Side-chain changes in an antibody against a lactose-specific IIa component

The target is the lactose-specific IIa component of the phosphotransferase system (PTS) from Lactobacillales. The site is a helical surface that mixes hydrophobic, polar and charged side chains.

Target sequence: MELGISRDQLTTISMNVILHAGNARDLNMSALDMLAKSDKDYDEIKRKMDSARKEINQAHKLQTDMIQLEANDKEVPFSVLFIHAQDTLMTITSEVMMTEKIVTILKNLEE

Starting antibody Fv: VH: QVQLVQSGAEVKKPGASVKVSCKAFGYTFTKDDIHWVRQAPGQGLEWVGWIDPDKIYTNYAQKFQGRVTMTRDTSISTAYMELSRLRSDDTAVYYCARLNKLLPALDIWGQGTMVTVSS VL: DIQMTQSPSSVSASVGDRVTIACRASESIELYVNWYQQRPGKAPQLLIYAAKNLHSGVPSRFSGSGSGTDFTLTINSLQPEDFATYYCQQTSSLTSTFGGGTKLEIK

This is the structural model for those sequences.
């Protein structure tokens, strides 16, 4: 199997994934805090969730590229940091998806 | 050869709109974001925004929010930037550039499109 | 938005000189500072990415360093083709910002 990426490049990618995932989580938690209030500003909540999705997208593109390297028989070195980055991204993606569903449910109940 | 080729120069009146095109060659268009950067005569570089050609996500600099729209047509590997309600201080060279996400950096730039806004 | 402040705005130097250009971020950033060279009438070209890495084809007389808020571009033994304008850029968020530029002129 040909080497598809160096260990140093994989470290840089992993730190990028963690950074973007963390930014998304901060935005999502802020949106959840606003949802917990009685006078919800749904326009601002929407803006925060849109930004969280953009952060996730930036991280997800990097993860997808690594998966595609392996699918094309290129070696991706084993990296605990990269595994952590993927776990972080997937967990936060699930949190954002659930928050988006909660927003939809609450808006429908209030109408 | 990887390159970005932009549409030709435009002359517009204040209040009009302009749409600049950026065609990609030599790489998979949907894999990397396209950034737009402008430069007024004698001035520095000013970031306008980016588009993800795959998911159609965009992000714009605050000063252009509400006036700029970035789109793309994946069938012809082309990104577009449209700037509306033009003012004389929008006179600039507009560049498209590919963000190579593995660096990350703008590693391929278009040749630039001069947009002149005058009455 | 993260503001990027470049200094000096211009510098005059002779062939063979060492030149250092500084870029300061308004907030601490990781290693996502890029440097670009722009010759008159041309599009910018990538010089250095992630603060310190030379882009393909860039001469070794160019180097980048820094972290946090303070970053530098150094040109060792200035050559005639190095007289251009240099820009730093940060890309560590959803937005991006450029420094104001440093024009390098022949003395």
């Amino acid at each position: 199997m040909e080497l598809g990426i160096s260990r140093d490049q994989l470290t840089t990618i992993s730190m990028n994934v963690i950074l973007h995932a963390g930014n998304a989580r901060d935005l999502n938690m802020s949106a959840l805090d606003m949802l917990a209030k009685s006078d919800k500003d749904y326009d601002e909540i929407k803006r925060k969730m849109d930004s969280a999705r953009k952060e996730i997208n930036q991280a997800h593109k990097l993860q997808t590229d690594m998966i595609q390297l392996e699918a094309n028989d290129k070696e991706v070195p084993f990296s605990v940091l990269f595994i952590h980055a993927q776990d972080t991204l997937m967990t936060i993606t699930s949190e954002v998806m659930m928050t988006e569903k909660i927003v939809t449910i609450l808006k429908n109940l209030e109408e | 050869q990887v390159q970005l080729v932009q549409s030709g120069a435009e002359v517009k009146k204040p209040g009009a709109s302009v749409k600049v095109s950026c065609k990609a060659f030599g790489y998979t268009f949907t894999k990397d974001d396209i950034h737009w950067v402008r430069q007024a005569p004698g001035q520095g570089l000013e970031w306008v925004g980016w588009i993800d050609p795959d998911k159609i996500y965009t992000n714009y600099a605050q000063k252009f929010q509400g006036r700029v729209t970035m789109t793309r047509d994946t069938s012809i590997s082309t990104a577009y930037m449209e700037l509306s309600r033009l003012r004389s201080d929008d006179t600039a060279v507009y560049y498209c550039a590919r963000l190579n996400k593995l660096l990350p950096a703008l590693d391929i730039w278009g040749q630039g499109t001069m947009v002149t806004v005058s009455s | 938005d993260i503001q990027m402040t470049q200094s000096p705005s211009s510098v005059s130097a002779s062939v063979g000189d060492r030149v250092t250009i500084a870029c300061r971020a308004s907030e601490s950033i990781e290693l996502y500072v890029n440097w670009y060279q722009q010759r008159p009438g041309k599009a910018p070209q990538l010089l250095i990415y992630a603060a310190k890495n030379l882009h393909s084809g860039v001469p070794s007389r160019f180097s980048g360093s820094g972290s946090g808020t303070d970053f530098t571009l150094t040109i060792n033994s200035l050559q005639p083709e190095d007289f251009a304008t240099y820009y730093c850029q940060q890309t560590s968020s959803l937005t991006s910002t450029f420094g104001g530029g440093t024009k390098l002129e022949i003395k």

All structures and binding effects described here come from computation rather than experiment. Antibody residues are marked HC (heavy chain) or LC (light chain) and numbered sequentially along each chain. The starting design serves as the current lead until a mutant displaces it.

Problem: What does proline in place of HC Asp52, in CDR-H2, do to binding?

Solution: Predicted affinity falls sharply. The aspartate hydrogen-bonds to target Asn57, whereas the mutant cannot be placed reliably on the target. Proline removes the polar group and restricts the backbone, and either could be responsible.

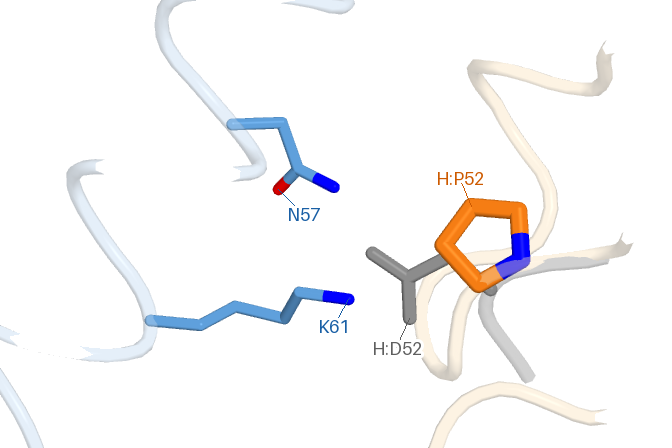
Proline in place of HC Asp52, overlaid on the lead's pose near target Asn57 and Lys61, with the old side chain gray, the new one orange and target residues blue. Each close-up shows one of several predicted models, with close polar atoms joined by dashes; the text follows the consensus of the predictions, so the two can differ.

Problem: How does alanine fare in place of HC Pro104, in CDR-H3?

Solution: This mutant is predicted to bind more weakly. Proline only grazes target Asn16, yet with alanine the model finds no dependable binding arrangement. The rigid ring may help shape the loop.

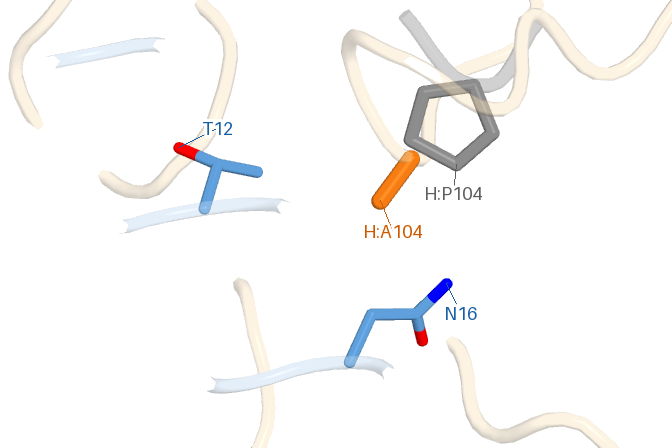
Alanine in place of HC Pro104, beside target Thr12 and Asn16.

Problem: What follows from tyrosine in place of HC Asp33, in CDR-H1?

Solution: The modelled interaction gets much weaker. Aspartate makes a hydrogen bond to target Gln58 and a salt bridge to target Lys61. The mutant's position is uncertain, but a bulky, neutral ring cannot supply that charge pairing, which probably contributes to the loss.

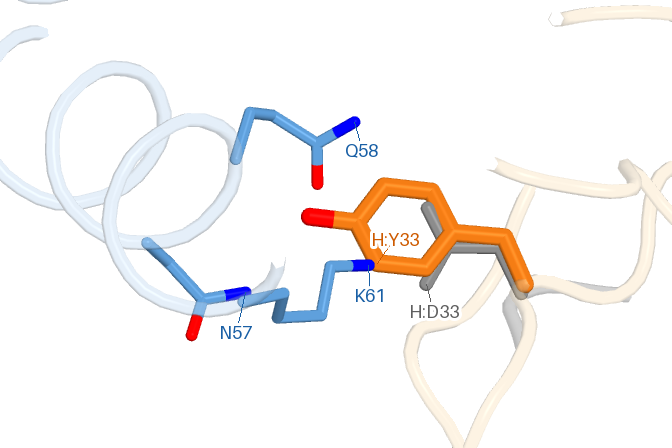
Tyrosine in place of HC Asp33, overlaid on the lead's pose near target Asn57, Gln58 and Lys61.

Problem: What happens with aspartate in place of HC Pro104?

Solution: By the model, this mutant is far less likely to bind. Proline's glancing contact with target Asn16 gives way to a complex too uncertain to interpret. Aspartate does worse than alanine, perhaps because it adds a poorly accommodated charge to the loss of the ring.

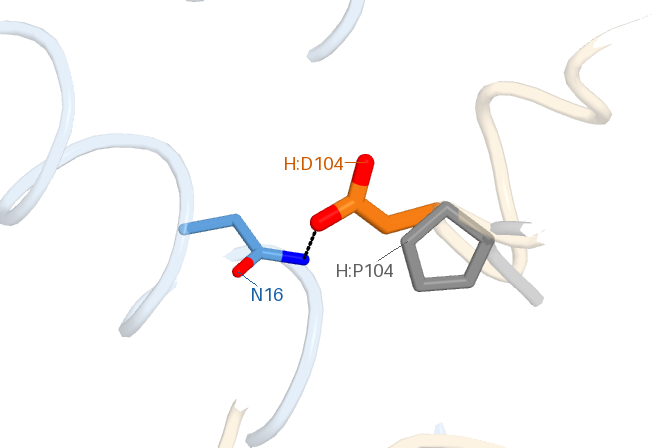
Aspartate in place of HC Pro104, beside target Asn16.

Problem: How does histidine in place of LC Leu94, in CDR-L3, affect binding?

Solution: It is predicted to weaken binding greatly. Leucine rests against target Ser51, Lys54 and Glu55, while the mutant has no well-defined placement. A flat, polar ring may fit the carbon portions of those side chains poorly.

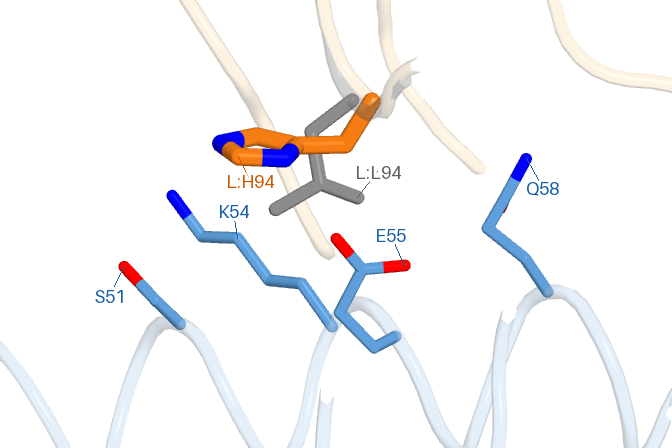
Histidine in place of LC Leu94, overlaid on the lead's pose near target Ser51, Lys54, Glu55 and Gln58.

Problem: What comes of arginine in place of LC Glu30, in CDR-L1?

Solution: Predicted affinity rises sharply, and this mutant becomes the current lead. Glutamate has no consistent target contact, and arginine only brushes target Ile18 and Leu19. Such light contact does not explain so large a gain, though reversing the charge may improve longer-range electrostatics.

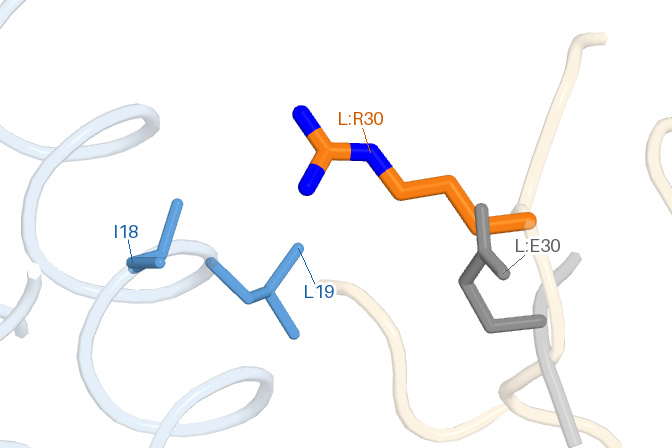
Arginine in place of LC Glu30, beside target Ile18 and Leu19.

Problem: With LC Arg30 retained, what does valine do in place of LC Tyr32, in the same loop?

Solution: The modelled interaction gets weaker. Tyrosine lies against target Leu19 and hydrogen-bonds to target Asn16 and the backbone of target Met15. Valine scarcely reaches Asn16 and seems too short for this surface, even though LC Arg30 now settles against Leu19.

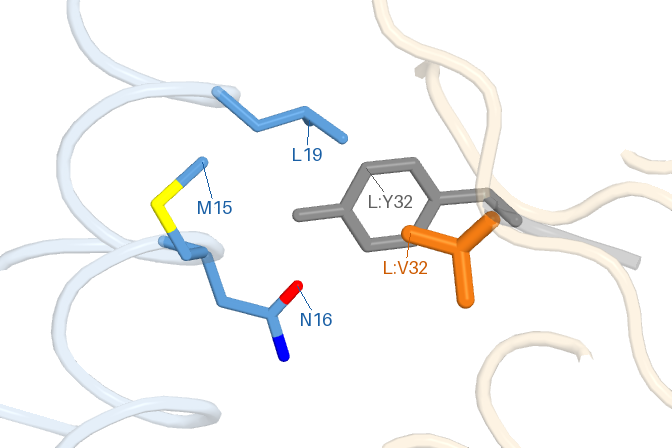
Valine in place of LC Tyr32, beside target Met15, Asn16 and Leu19.

Problem: What is the effect of glycine in place of HC Lys101, in CDR-H3?

Solution: Predicted affinity falls. Lysine lies along target Lys61 and Leu62 and forms a salt bridge with target Asp65, whereas glycine only skims target Ile13, Leu62 and Asp65. HC Asp32 now sits near the like-charged Asp65, and LC Tyr32 loses its hydrogen bond to target Asn16. A positive charge appears useful here.

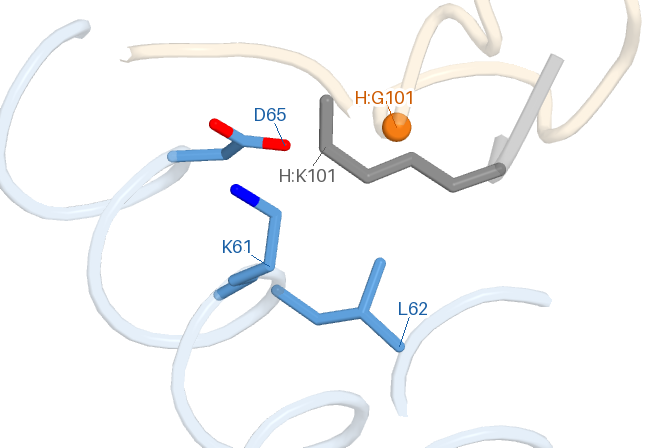
Glycine in place of HC Lys101, beside target Lys61, Leu62 and Asp65.

Problem: How does lysine fare in place of LC Ser92, in CDR-L3?

Solution: Predicted affinity is essentially unchanged, and the current lead keeps serine. A backbone hydrogen bond to target Asn23 is exchanged for packing against target Leu19, while LC Leu94 gains contact with target Gln58 and loses target Ser51. These shifts may roughly cancel.

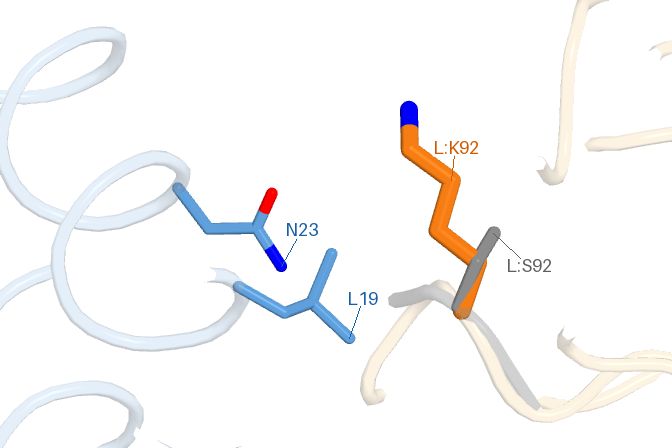
Lysine in place of LC Ser92, beside target Leu19 and Asn23.

Problem: What about asparagine in place of HC Lys101?

Solution: The mutant is predicted to bind more weakly. Asparagine still meets target Leu62 but gives up contact with target Lys61 and the salt bridge to target Asp65. LC Tyr32 again loses its bond to target Asn16. Together with the glycine mutant, this suggests that lysine's charge and reach matter.

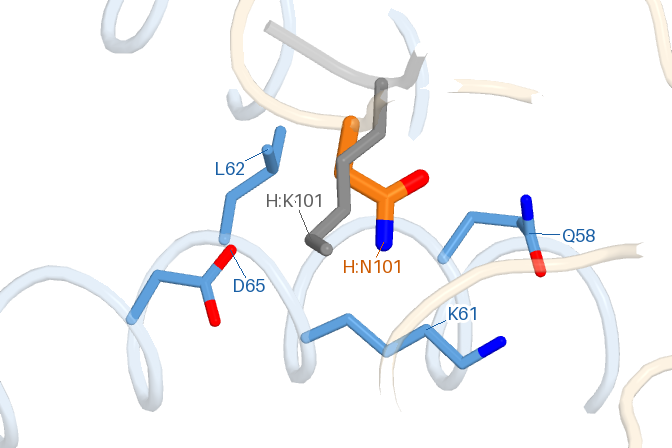
Asparagine in place of HC Lys101, beside target Gln58, Lys61, Leu62 and Asp65.

Problem: What happens with isoleucine in place of LC Leu94?

Solution: The change is predicted to weaken binding. Both isomers sit against target Ser51, Lys54 and Glu55, so the contacts do not account for the difference. Given the histidine result too, leucine's particular hydrophobic shape may suit this spot.

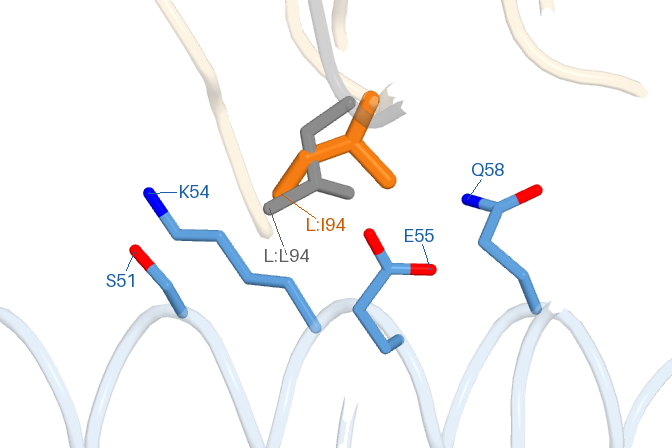
Isoleucine in place of LC Leu94, beside target Ser51, Lys54, Glu55 and Gln58.

Problem: What does threonine do in place of HC Lys55, in CDR-H2?

Solution: Binding becomes less likely, by the model. Each side chain makes only marginal contact with target Asn57, which leaves the cause unclear.

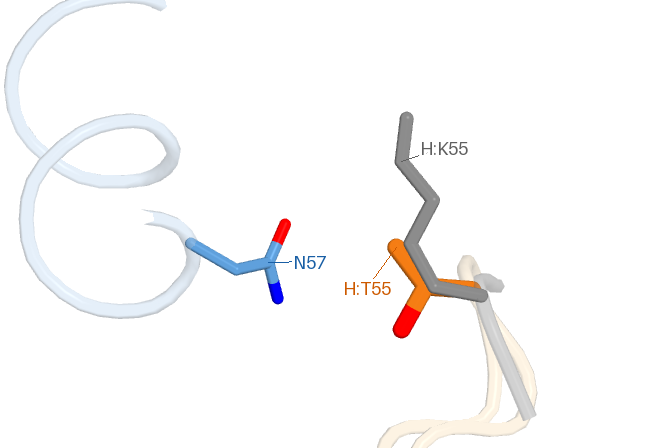
Threonine in place of HC Lys55, beside target Asn57.

Problem: What follows from tyrosine in place of HC Leu102, in CDR-H3?

Solution: This mutant is predicted to bind more tightly and becomes the current lead. Leucine rests on target Ile13. Tyrosine keeps that contact, extends to target Leu62 and Asp65, and hydrogen-bonds to Asp65. A ring tipped with a hydroxyl plausibly suits a hydrophobic patch bordered by an acid.

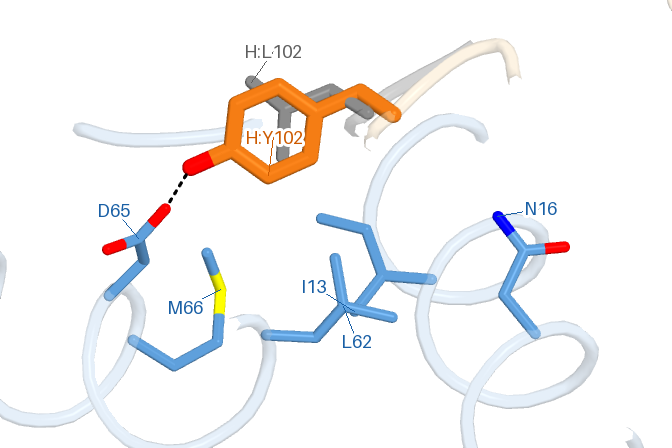
Tyrosine in place of HC Leu102, beside target Ile13, Asn16, Leu62, Asp65 and Met66.

Problem: With LC Arg30 and HC Tyr102 retained, how does tryptophan fare in place of LC Tyr32?

Solution: The modelled interaction gets stronger, making this mutant the current lead. Tyrosine contacts target Leu19 and hydrogen-bonds to target Asn16; tryptophan forgoes that bond but spreads across target Thr12, Met15, Asn16 and Leu19. New packing also joins HC Tyr102 to target Met66, HC Pro104 to Asn16, and LC Leu31 to Met15. Set beside valine, this suggests that broad aromatic coverage is valuable here.

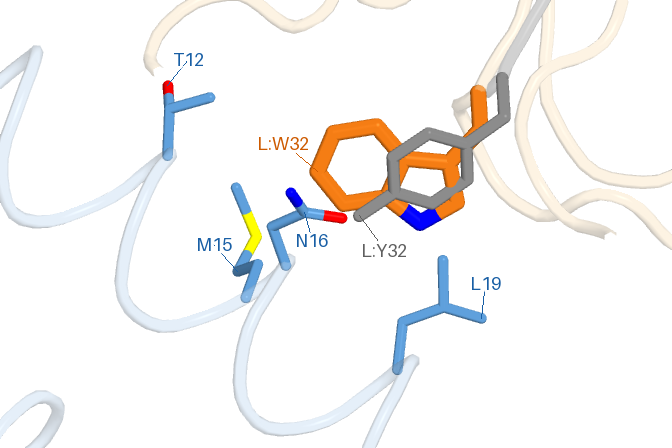
Tryptophan in place of LC Tyr32, beside target Thr12, Met15, Asn16 and Leu19.

Problem: With LC Trp32 also carried forward, how does tryptophan fare in place of HC Asp52?

Solution: Predicted affinity falls. In the current lead, aspartate hydrogen-bonds to target Asn57 and forms a salt bridge with target Lys61; tryptophan simply lies against both. HC Tyr57 gains a hydrogen bond to Asn57, but HC Lys31 loses its salt bridge to target Asp65 and LC Leu94 loses its packing against target Ser51. As with proline, the small acid's polar interactions seem hard to replace.

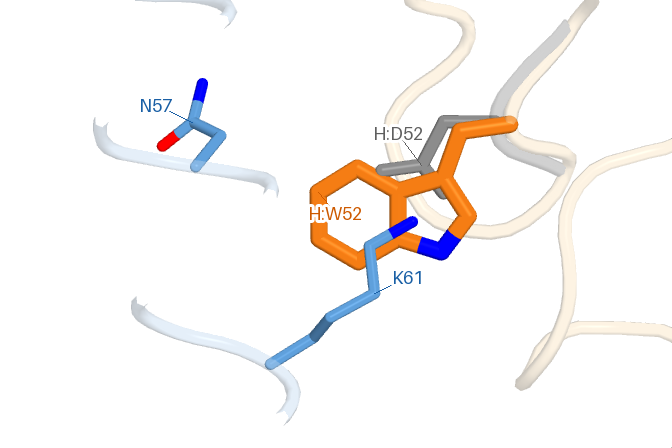
Tryptophan in place of HC Asp52, beside target Asn57 and Lys61.

Problem: What is the effect of glutamine in place of HC Pro104?

Solution: It is predicted to weaken binding. Glutamine keeps proline's packing against target Asn16 and adds a hydrogen bond to it, and the backbone of HC Lys101 adds another. However, LC Trp32 no longer rests on target Thr12. As with alanine and aspartate, the loop may miss proline's constraint.

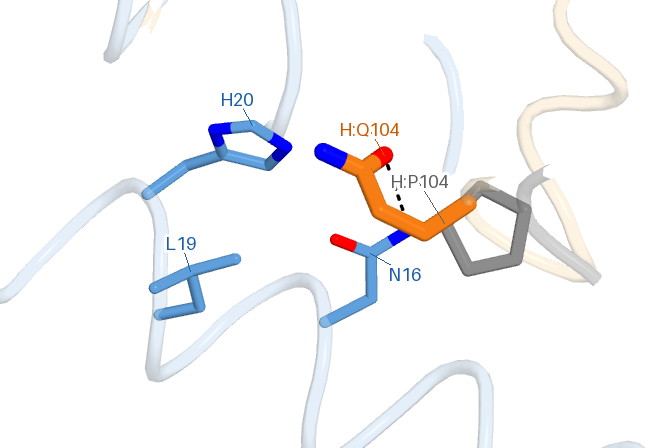
Glutamine in place of HC Pro104, beside target Asn16, Leu19 and His20.

Problem: What comes of arginine in place of LC Ser92?

Solution: The modelled interaction gets weaker. Arginine preserves the backbone hydrogen bond to target Asn23, adds one from its side chain and leans on target Leu19. The HC Lys101 backbone also bonds to target Asn16, but LC Trp32 loses packing against target Thr12, and LC Leu94 against target Ser51. Since lysine made little difference in an earlier lead, these displacements seem a likelier cause than positive charge itself.

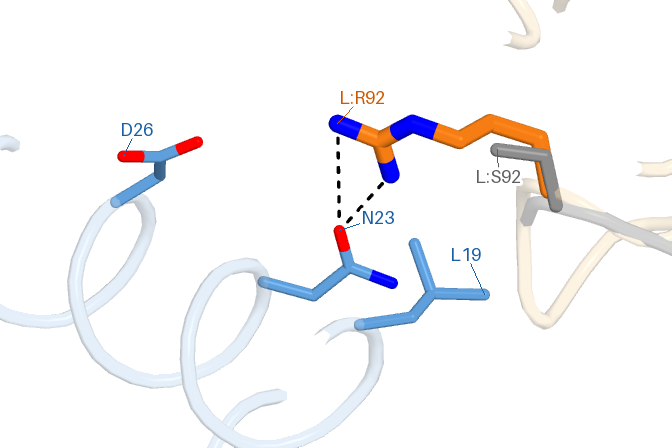
Arginine in place of LC Ser92, beside target Leu19, Asn23 and Asp26.

The best design of the series carries arginine in place of LC Glu30, tyrosine in place of HC Leu102 and tryptophan in place of LC Tyr32. It is predicted to bind far more tightly than the starting antibody, and its interface is modelled with confidence.

Final sequence: VH: QVQLVQSGAEVKKPGASVKVSCKAFGYTFTKDDIHWVRQAPGQGLEWVGWIDPDKIYTNYAQKFQGRVTMTRDTSISTAYMELSRLRSDDTAVYYCARLNKYLPALDIWGQGTMVTVSS VL: DIQMTQSPSSVSASVGDRVTIACRASESIRLWVNWYQQRPGKAPQLLIYAAKNLHSGVPSRFSGSGSGTDFTLTINSLQPEDFATYYCQQTSSLTSTFGGGTKLEIK

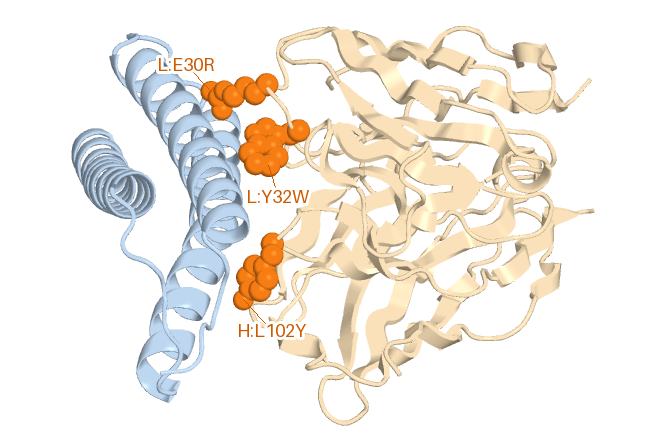
The whole final complex, with the target pale blue, the antibody pale orange and the side chains that differ from the start as orange spheres.

Against this target, the predictions favor complementary charges along the helix that bears Lys61 and Asp65. Small acids at HC Asp33 and HC Asp52 pair with target Lys61 and hydrogen-bond to target Gln58 and Asn57, respectively. HC Lys101 pairs with target Asp65, as does the untested HC Lys31.

They also favor aromatic side chains on the more hydrophobic patches: LC Trp32 across target Thr12, Met15, Asn16 and Leu19, and HC Tyr102 against target Ile13, Leu62 and Met66, with a hydrogen bond to Asp65. LC Leu94 and HC Pro104 are preferred, probably for their shapes, and LC Arg30 and HC Lys55 are preferred despite little direct contact.

The predictions argue against removing the paired charges, shrinking the LC 32 ring to valine, placing an acid at LC 30 or HC 104, or putting arginine at LC 92. An extra hydrogen bond need not raise predicted affinity, particularly when packing is lost elsewhere.